Designing an antibody against a sigma24 family protein

The surface this binder covers is mostly helical, with leucines and an isoleucine set among charged and polar side chains. It belongs to a Planomonospora protein of the RNA polymerase sigma24 family, possibly just one domain. All structures and binding changes here are computed predictions, not laboratory observations.

Target sequence: MTEEDEAAFDEFLAARSTALLRTAILVCGASQHDAEDLGQHALEKVYRHWDRIRHDNPEAYARRVVVNAAISPRSPGTGRGRS

Starting antibody Fv: VH: EVKLHQSGAELVNPGASVKISCKAPGYTSTSFLIEWVKQRPGHGLEWIGEIYLRRGVTNYNEKFKDKATFTADTSSNTAYMQLSSLTSDDSAVYYCAKLVLMYWGQGTTVTVSS VL: DIELTQSPSSMYASLGERVTITCKASQDISDALNWFQQKPGKSPKTLIYHASNLADGVPSRFSGSGSGQDYSLIISSLEFEDMGIYYCLQDYEKPYTFGGGTKLELK

In silico complex, binder last:
């Protein structure tokens, strides 16, 4: 990524990361460790695809990642188990 | 659950600075976000701002942007808040918290001497 | 900034009594309302998140309700250990803001 792309991602992070974490908390229920990991996972996906999704609603993309990962406990990279 | 541990109480002179630490012992990955909150007797609770630890990205409550500075050390999973140009109005208990204020540190009392 | 108005500012209640504390937001906050308990000398403890979800380890006598601008914390049957100060917090938009607190004392 260019320096401009990195700065735009940081602006997104500052503006939207807390809302993403709130979404992760709600879909994970009471497990705070799982919610933190899920939020971090979703942001890593946004970062990897930033050049593609930057102009195409990255918050909706990130929220979809969170919801999909929470529904699928065997998803690669999450390691998440819901009790 | 991971518990947040804050540095100890500070007694400081007016005009000085103080740096408060907040660490999540035993947590193996970098914490997502750390929030900072001020509590004074008779003034309730005030949100100071937050830091996303992995990138050092910050959000400040406008009221505190000239008072507080957030930093982080990701290798130790530690967040810091520096308070500058201290006055008696800065005497308070300061908390760090995570998961959008769901889990709180034990608090750090800062007393600005006269 | 979104203002939160808690009512009452203080109250006395008896053991076993049903207690209701209210929090009114200056605008619709879409259930982004949380409740905390703080005992003397301690840090705040989360009771309820997102208006109605009970946090881990919180007794089931605590519940939250409401929507839009109007929210309530309910203690179905007051116990001695429930003494303290209760705060609401909105996390709908920054800066996040707290209610003024409700001091709950036993008769």
């Amino acid at each position: 990524m260019t320096e401009e792309d990195e700065a735009a991602f940081d602006e997104f992070l500052a503006a939207r990361s807390t809302a993403l974490l709130r979404t992760a908390i709600l879909v994970c229920g009471a497990s705070q460790h799982d919610a933190e990991d899920l939020g971090q996972h979703a942001l890593e996906k946004v970062y990897r695809h930033w050049d593609r999704i930057r102009h195409d609603n990255p918050e909706a993309y990130a929220r979809r990642v969170v919801v999909n990962a929470a529904i699928s406990p065997r998803s690669p990279g999450t390691g998440r188990g819901r009790s | 659950e991971v518990k947040l541990h804050q540095s100890g109480a500070e007694l400081v002179n007016p005009g000085a600075s103080v740096k408060i630490s907040c660490k999540a012992p035993g947590y193996t990955s970098t914490s997502f976000l750390i929030e900072w909150v001020k509590q004074r007797p008779g003034h309730g609770l005030e949100w100071i701002g937050e830091i996303y630890l992995r990138r050092g990205v910050t959000n400040y409550n406008e009221k505190f942007k000239d008072k507080a500075t957030f930093t982080a050390d990701t290798s130790s999973n530690t967040a810091y808040m520096q308070l500058s140009s201290l006055t008696s109005d800065d005497s308070a208990v300061y908390y760090c918290a995570k998961l959008v204020l769901m889990y709180w540190g034990q608090g750090t009392t800062v007393t600005v001497s006269s | 900034d979104i203002e939160l108005t808690q009512s009452p500012s203080s109250m006395y209640a008896s053991l076993g009594e049903r207690v209701t504390i209210t929090c009114k937001a200056s605008q619709d906050i879409s259930d982004a309302l949380n409740w905390f308990q703080q005992k003397p000398g301690k840090s705040p403890k989360t009771l309820i998140y997102h208006a109605s979800n009970l946090a881990d380890g919180v007794p089931s006598r605590f519940s939250g309700s409401g929507s839009g601008q109007d929210y309530s914390l309910i203690i179905s049957s007051l116990e001695f250990e429930d003494m303290g100060i209760y705060y609401c917090l909105q996390d709908y938009e920054k800066p996040y803001t707290f209610g003024g607190g409700t001091k709950l004392e036993l008769k």

HC and LC mark the binder's heavy and light chains, and residues without either label are the target's. Numbering runs sequentially along each chain. Each variant is built on, and compared with, the working design, the best so far.

Is HC Y27F + HC L33S + LC D91E worth pursuing for binding? Result: no, it is predicted to bind far worse. HC F27 lacks the hydroxyl that hydrogen-bonded to E36, and small HC S33 gives up packing against T18 and L21. LC E91 gains a salt bridge to R22, apparently too little compensation, and the pose shifts.

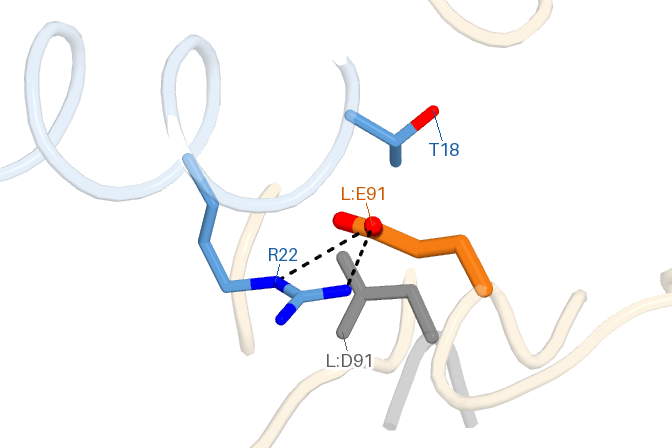
LC D91E beside target T18 and R22, with the old side chain gray, the new one orange and target residues blue. In every panel, a dashed line is a polar contact in that particular model; only those that persist from model to model count as bonds in the text.

Does HC L33G + LC Y49E increase binding, decrease it or leave it unchanged? Result: a large predicted decrease, with no reliable placement of the binder. HC L33 covered T18 and L21, while framework residue LC Y49 lay against I25 and L26. Removing one side chain and charging the other probably leaves these nonpolar surfaces poorly matched.

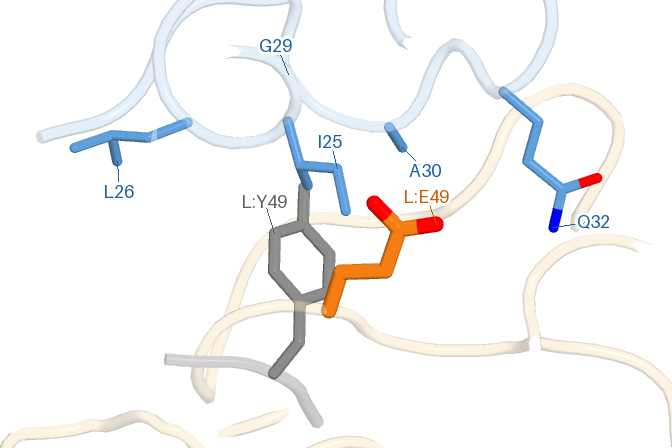
LC Y49E near target I25 and L26.

Does HC R55H + LC D91P strengthen the binder's hold? Result: no, predicted binding weakens. In CDR-H2, histidine keeps arginine's packing on F9 and L13 but loses its salt bridges to E6 and D10. Proline in CDR-L3 still touches R22, but the backbone hydrogen bond disappears.

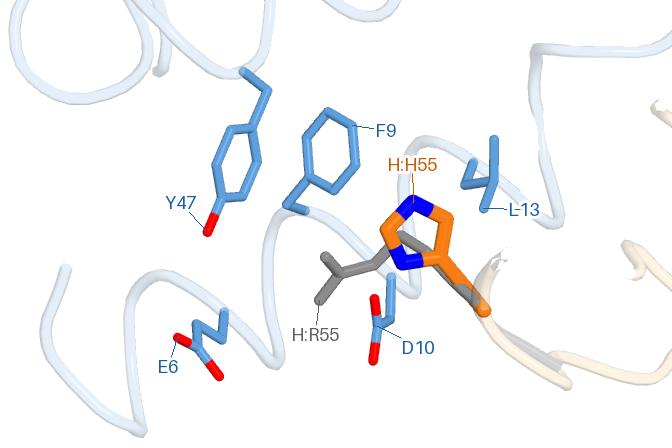
HC R55H with target E6, F9, D10 and L13.

Is the interaction likely to be reinforced by HC Y27T + LC Y49K + LC D56Y? Result: no, it is predicted to be severely undermined, and the pose is uncertain. The tyrosines being replaced contacted H33 and E36 (HC Y27) and I25 and L26 (LC Y49). Their removal seems a likelier cause than changing LC D56, which only grazed A30.

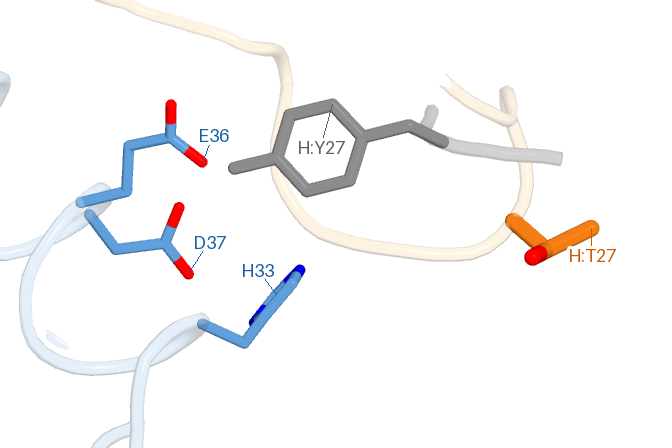
HC Y27T, overlaid on the earlier pose, near target H33 and E36.

Can HC S29F + HC S31G + HC F32L out-bind the working design? Result: no, it is predicted to fall short. HC F32, in CDR-H1, nestled among S17, L21, E36, G39, Q40 and L43, where leucine makes only glancing contact. Both serines were peripheral, so the missing ring is the likeliest explanation.

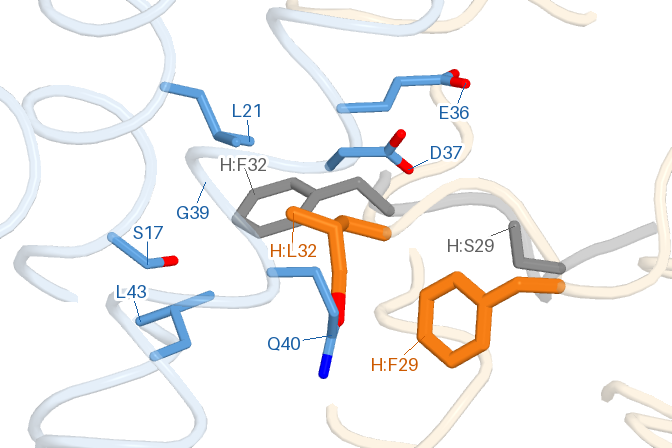
HC F32L and HC S29F with target L21, E36, D37, Q40 and L43.

Would HC Y52D + HC Y103N be a stronger or weaker candidate? Result: much weaker, the prediction suggests, with no dependable pose. HC Y52 packed on L13 and L43 while hydrogen-bonding to Q40, a double role that short, charged aspartate is ill-equipped to fill. The HC Y103 ring that lay against Q32 goes too.

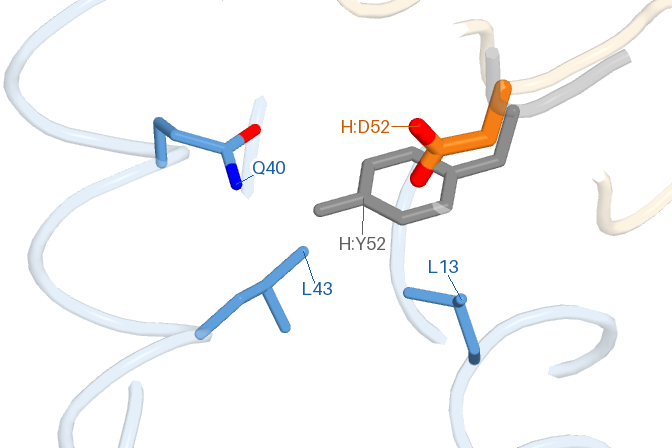
HC Y52D, overlaid on the earlier pose, with target L13, Q40 and L43.

Is HC R54I + HC R55I worth pursuing? Result: no, predicted binding is far worse, and no convincing complex emerges. HC R54 paired with E44, and HC R55 with E6 and D10. Isoleucines offer these acids no partner and have less reach.

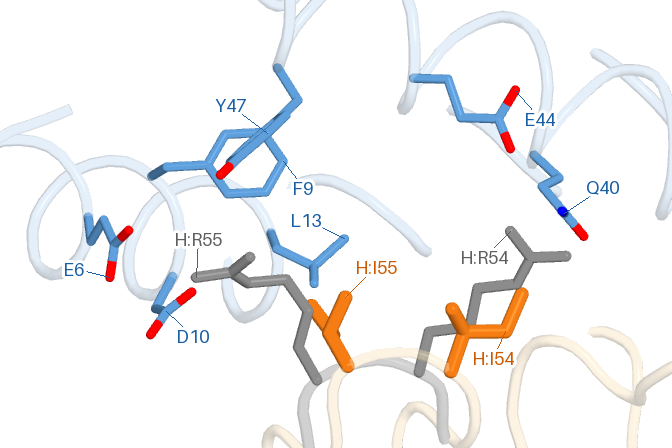
HC R54I and HC R55I facing target E6, D10 and E44.

How should the effect of HC V57W + HC L99Y + HC V100Y be classified? Result: predicted binding is greatly decreased, and the binder's position is unresolved. HC V57 fitted against D10, L13 and A14, while the two CDR-H3 residues together covered T18, L21, I25, Q32 and E36. Bulky rings may overcrowd these sites.

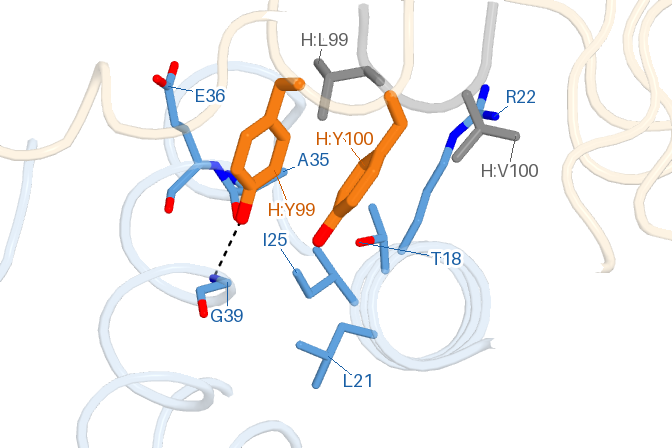
HC L99Y and HC V100Y near target T18, L21, I25 and E36.

Does HC R55H + LC D91Y + LC Y92W tighten the grip on the target? Result: no, the predicted grip is far weaker, with no trustworthy pose. The arginine that paired with E6 and D10 is again removed. Both light-chain substitutions add bulk near R22, which LC D91 bonded to and LC Y92 only brushed, but their share is unclear.

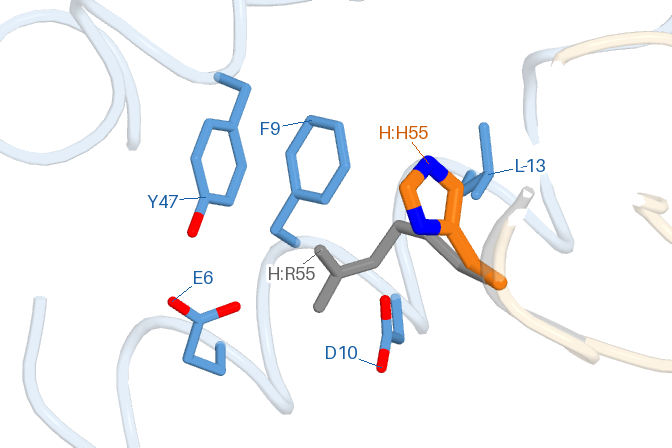
HC R55H, overlaid on the earlier pose, near target E6 and D10.

Is HC R54Y + LC Y49F + LC D56H likely to reinforce the interaction? Result: no, it is predicted to undermine it. LC F49 preserves packing on I25 and L26, and LC D56 had little contact to lose. HC Y54, however, gives up Q40 and the E44 salt bridge without finding another steady partner, which may explain the decline.

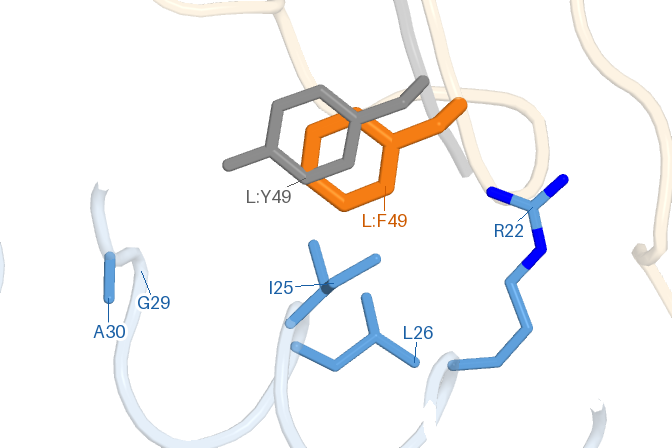
LC Y49F against target I25 and L26.

Can HC S29W + HC F32M + HC Y103H out-bind the working design? Result: no, it falls far short in the prediction, which settles on no clear pose. Flexible methionine may fill the HC F32 site poorly, as leucine did. The added bulk near D37 and the smaller ring near Q32 could also contribute.

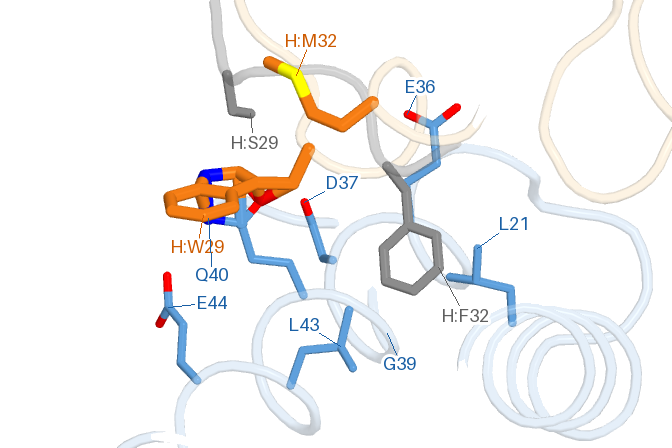
HC F32M and HC S29W near target L21, E36, D37 and Q40.

Would LC Y49K + LC K94T make a stronger or weaker binder? Result: a much weaker one is predicted. LC K49 fails to maintain the tyrosine's packing on I25 and L26. LC T94, probably too short, loses the lysine's hydrogen bonds to T18 and the A14 backbone.

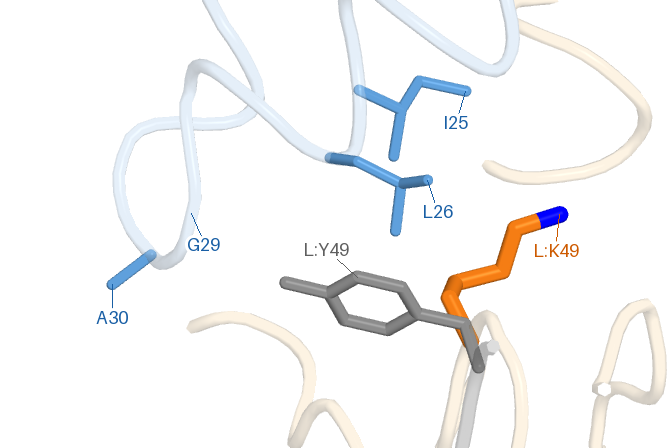
LC Y49K beside target I25 and L26.

Is HC R55F + LC D91G worth pursuing for binding? Result: no, it is expected to bind worse. The phenylalanine finds a patch formed by F9, L43, E44 and Y47, but the salt bridges to E6 and D10 go, as do heavy-chain contacts with A14. LC G91 keeps the backbone bond to R22 without the packing.

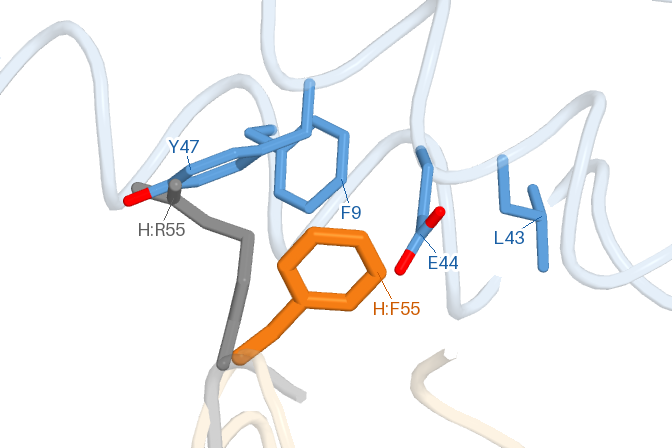
HC R55F with target F9, L43, E44 and Y47, the old binder overlaid on the new pose.

Does HC R54W + HC M102L + LC D91H raise binding, lower it or leave it unchanged? Result: predicted binding increases, and this becomes the working design. HC W54 trades the E44 salt bridge for broad packing on F9, Q40, L43, E44 and Y47, while HC R55 stays in place. Its large double ring may span a patch that tyrosine could not. LC H91 keeps the R22 contacts and HC L102 loses steady contact with I25, so tryptophan is the likeliest contributor, though it is never tested alone.

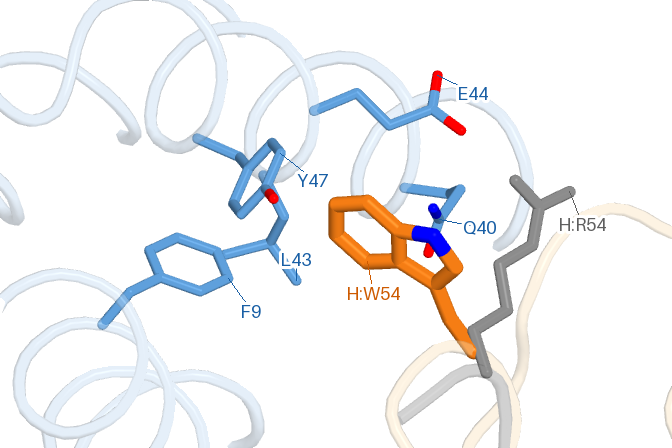
HC R54W against target F9, Q40, L43, E44 and Y47.

Does HC F32Y + LC A32D strengthen the hold? Result: yes, predicted binding improves, and both substitutions are carried forward. In the working design, HC F32 packs steadily only on E36. Tyrosine also engages S17, L21, G39, Q40 and L43, and hydrogen-bonds to the S17 backbone, so its hydroxyl may anchor the ring. LC D32 turns a faint touch on R22 into a salt bridge. Either or both could explain the gain.

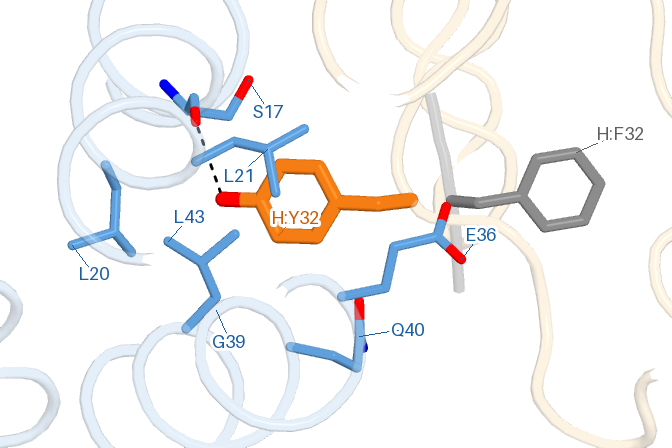
HC F32Y among target S17, L21, E36, Q40 and L43.

Is the interaction likely to be reinforced by HC L53P + HC L101F + LC S30K? Result: yes, it is predicted to be, and the working design takes all three. None of these positions holds steady contact with the target before or after, so direct contacts do not explain the gain. Nearby, HC R55 gains a hydrogen bond to Y47 and HC Y52 packs on Q40, perhaps because proline adjusts their loop.

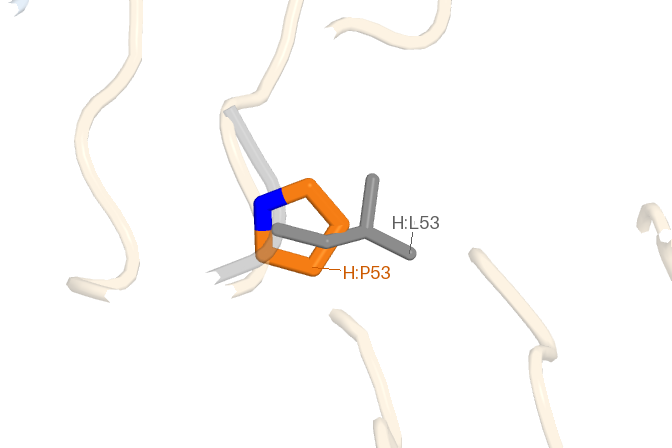
HC L53P, with no target residue close enough to draw.

Can HC R55L + LC D32W + LC H50M out-bind the working design? Result: no, it is predicted to fall far short, and its placement is unreliable. The substitutions remove the charges that paired with E6, D10 and R22, along with the histidine that rested on L26. Their separate costs are unknown.

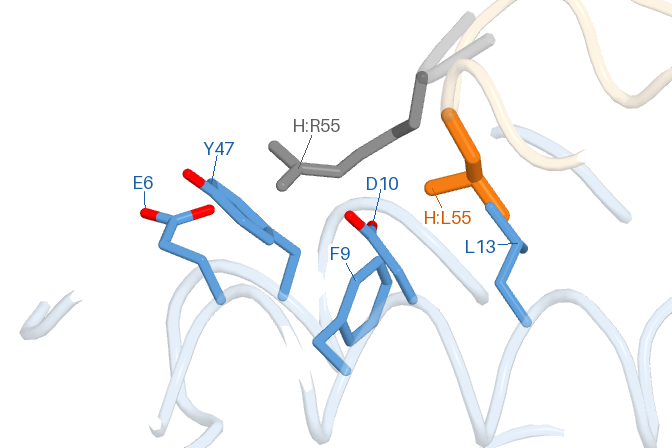
HC R55L, overlaid on the earlier pose, near target E6, D10 and Y47.

Would HC Y27N + HC S29A + LC D32F be a stronger or weaker candidate? Result: neither, as predicted binding is about equal, and the working design stays. HC N27 turns a slight contact with H33 into a hydrogen bond, while HC A29 loses the serine's bond to D37. LC F32 packs on R22 without a salt bridge, suggesting that this charge pair is replaceable or its loss offset.

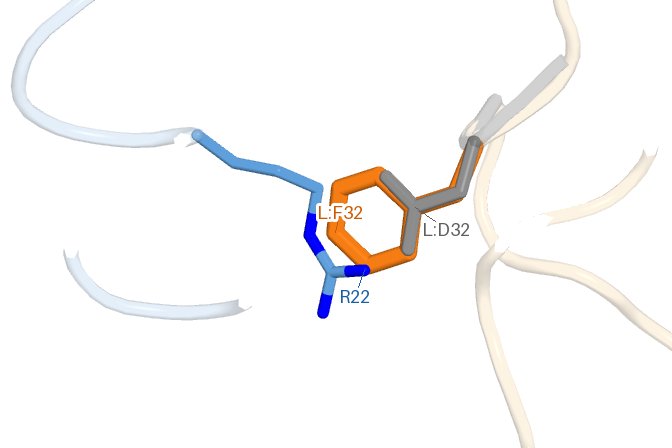
LC D32F beside target R22.

The best design carries HC F32Y + HC L53P + HC R54W + HC L101F + HC M102L + LC S30K + LC A32D + LC D91H. It is predicted to bind far better than the starting antibody, with a confidently modelled interface.

Final sequence: VH: EVKLHQSGAELVNPGASVKISCKAPGYTSTSYLIEWVKQRPGHGLEWIGEIYPWRGVTNYNEKFKDKATFTADTSSNTAYMQLSSLTSDDSAVYYCAKLVFLYWGQGTTVTVSS VL: DIELTQSPSSMYASLGERVTITCKASQDIKDDLNWFQQKPGKSPKTLIYHASNLADGVPSRFSGSGSGQDYSLIISSLEFEDMGIYYCLQHYEKPYTFGGGTKLELK

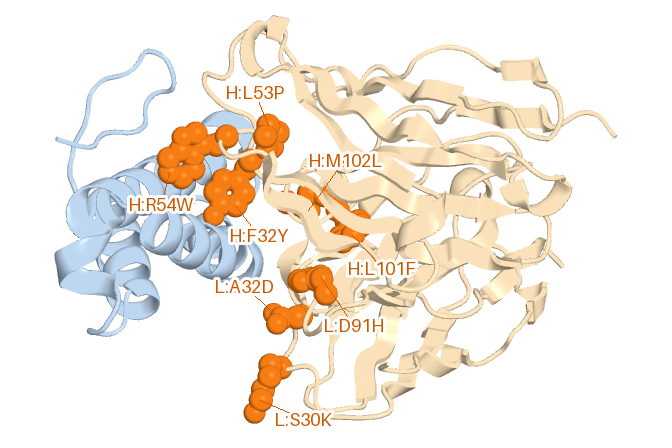
The final complex, with the target pale blue, the binder pale orange and side chains that differ from the start as orange spheres.

Because substitutions come in groups, the lessons for single positions are inferences. The predictions favor an aromatic core: tyrosines at HC 32 and HC 52, combining packing with hydrogen bonds to S17 and Q40, and tryptophan at HC 54 over F9, L43 and Y47. Beside it they favor arginine at HC 55, facing E6 and D10. Every variant that replaces this arginine fares worse.

The predictions also favor modest nonpolar side chains at HC 33, 57, 99 and 100, and an aromatic ring at LC 49 against I25. Around R22, histidine at LC 91 with aspartate or possibly phenylalanine at LC 32 fits well, and LC K94 supplies a bond to the A14 backbone. They argue against placing charges at LC 49 or HC 52, shrinking HC 33, removing the ring at HC 32, and enlarging HC 57, 99 and 100 together.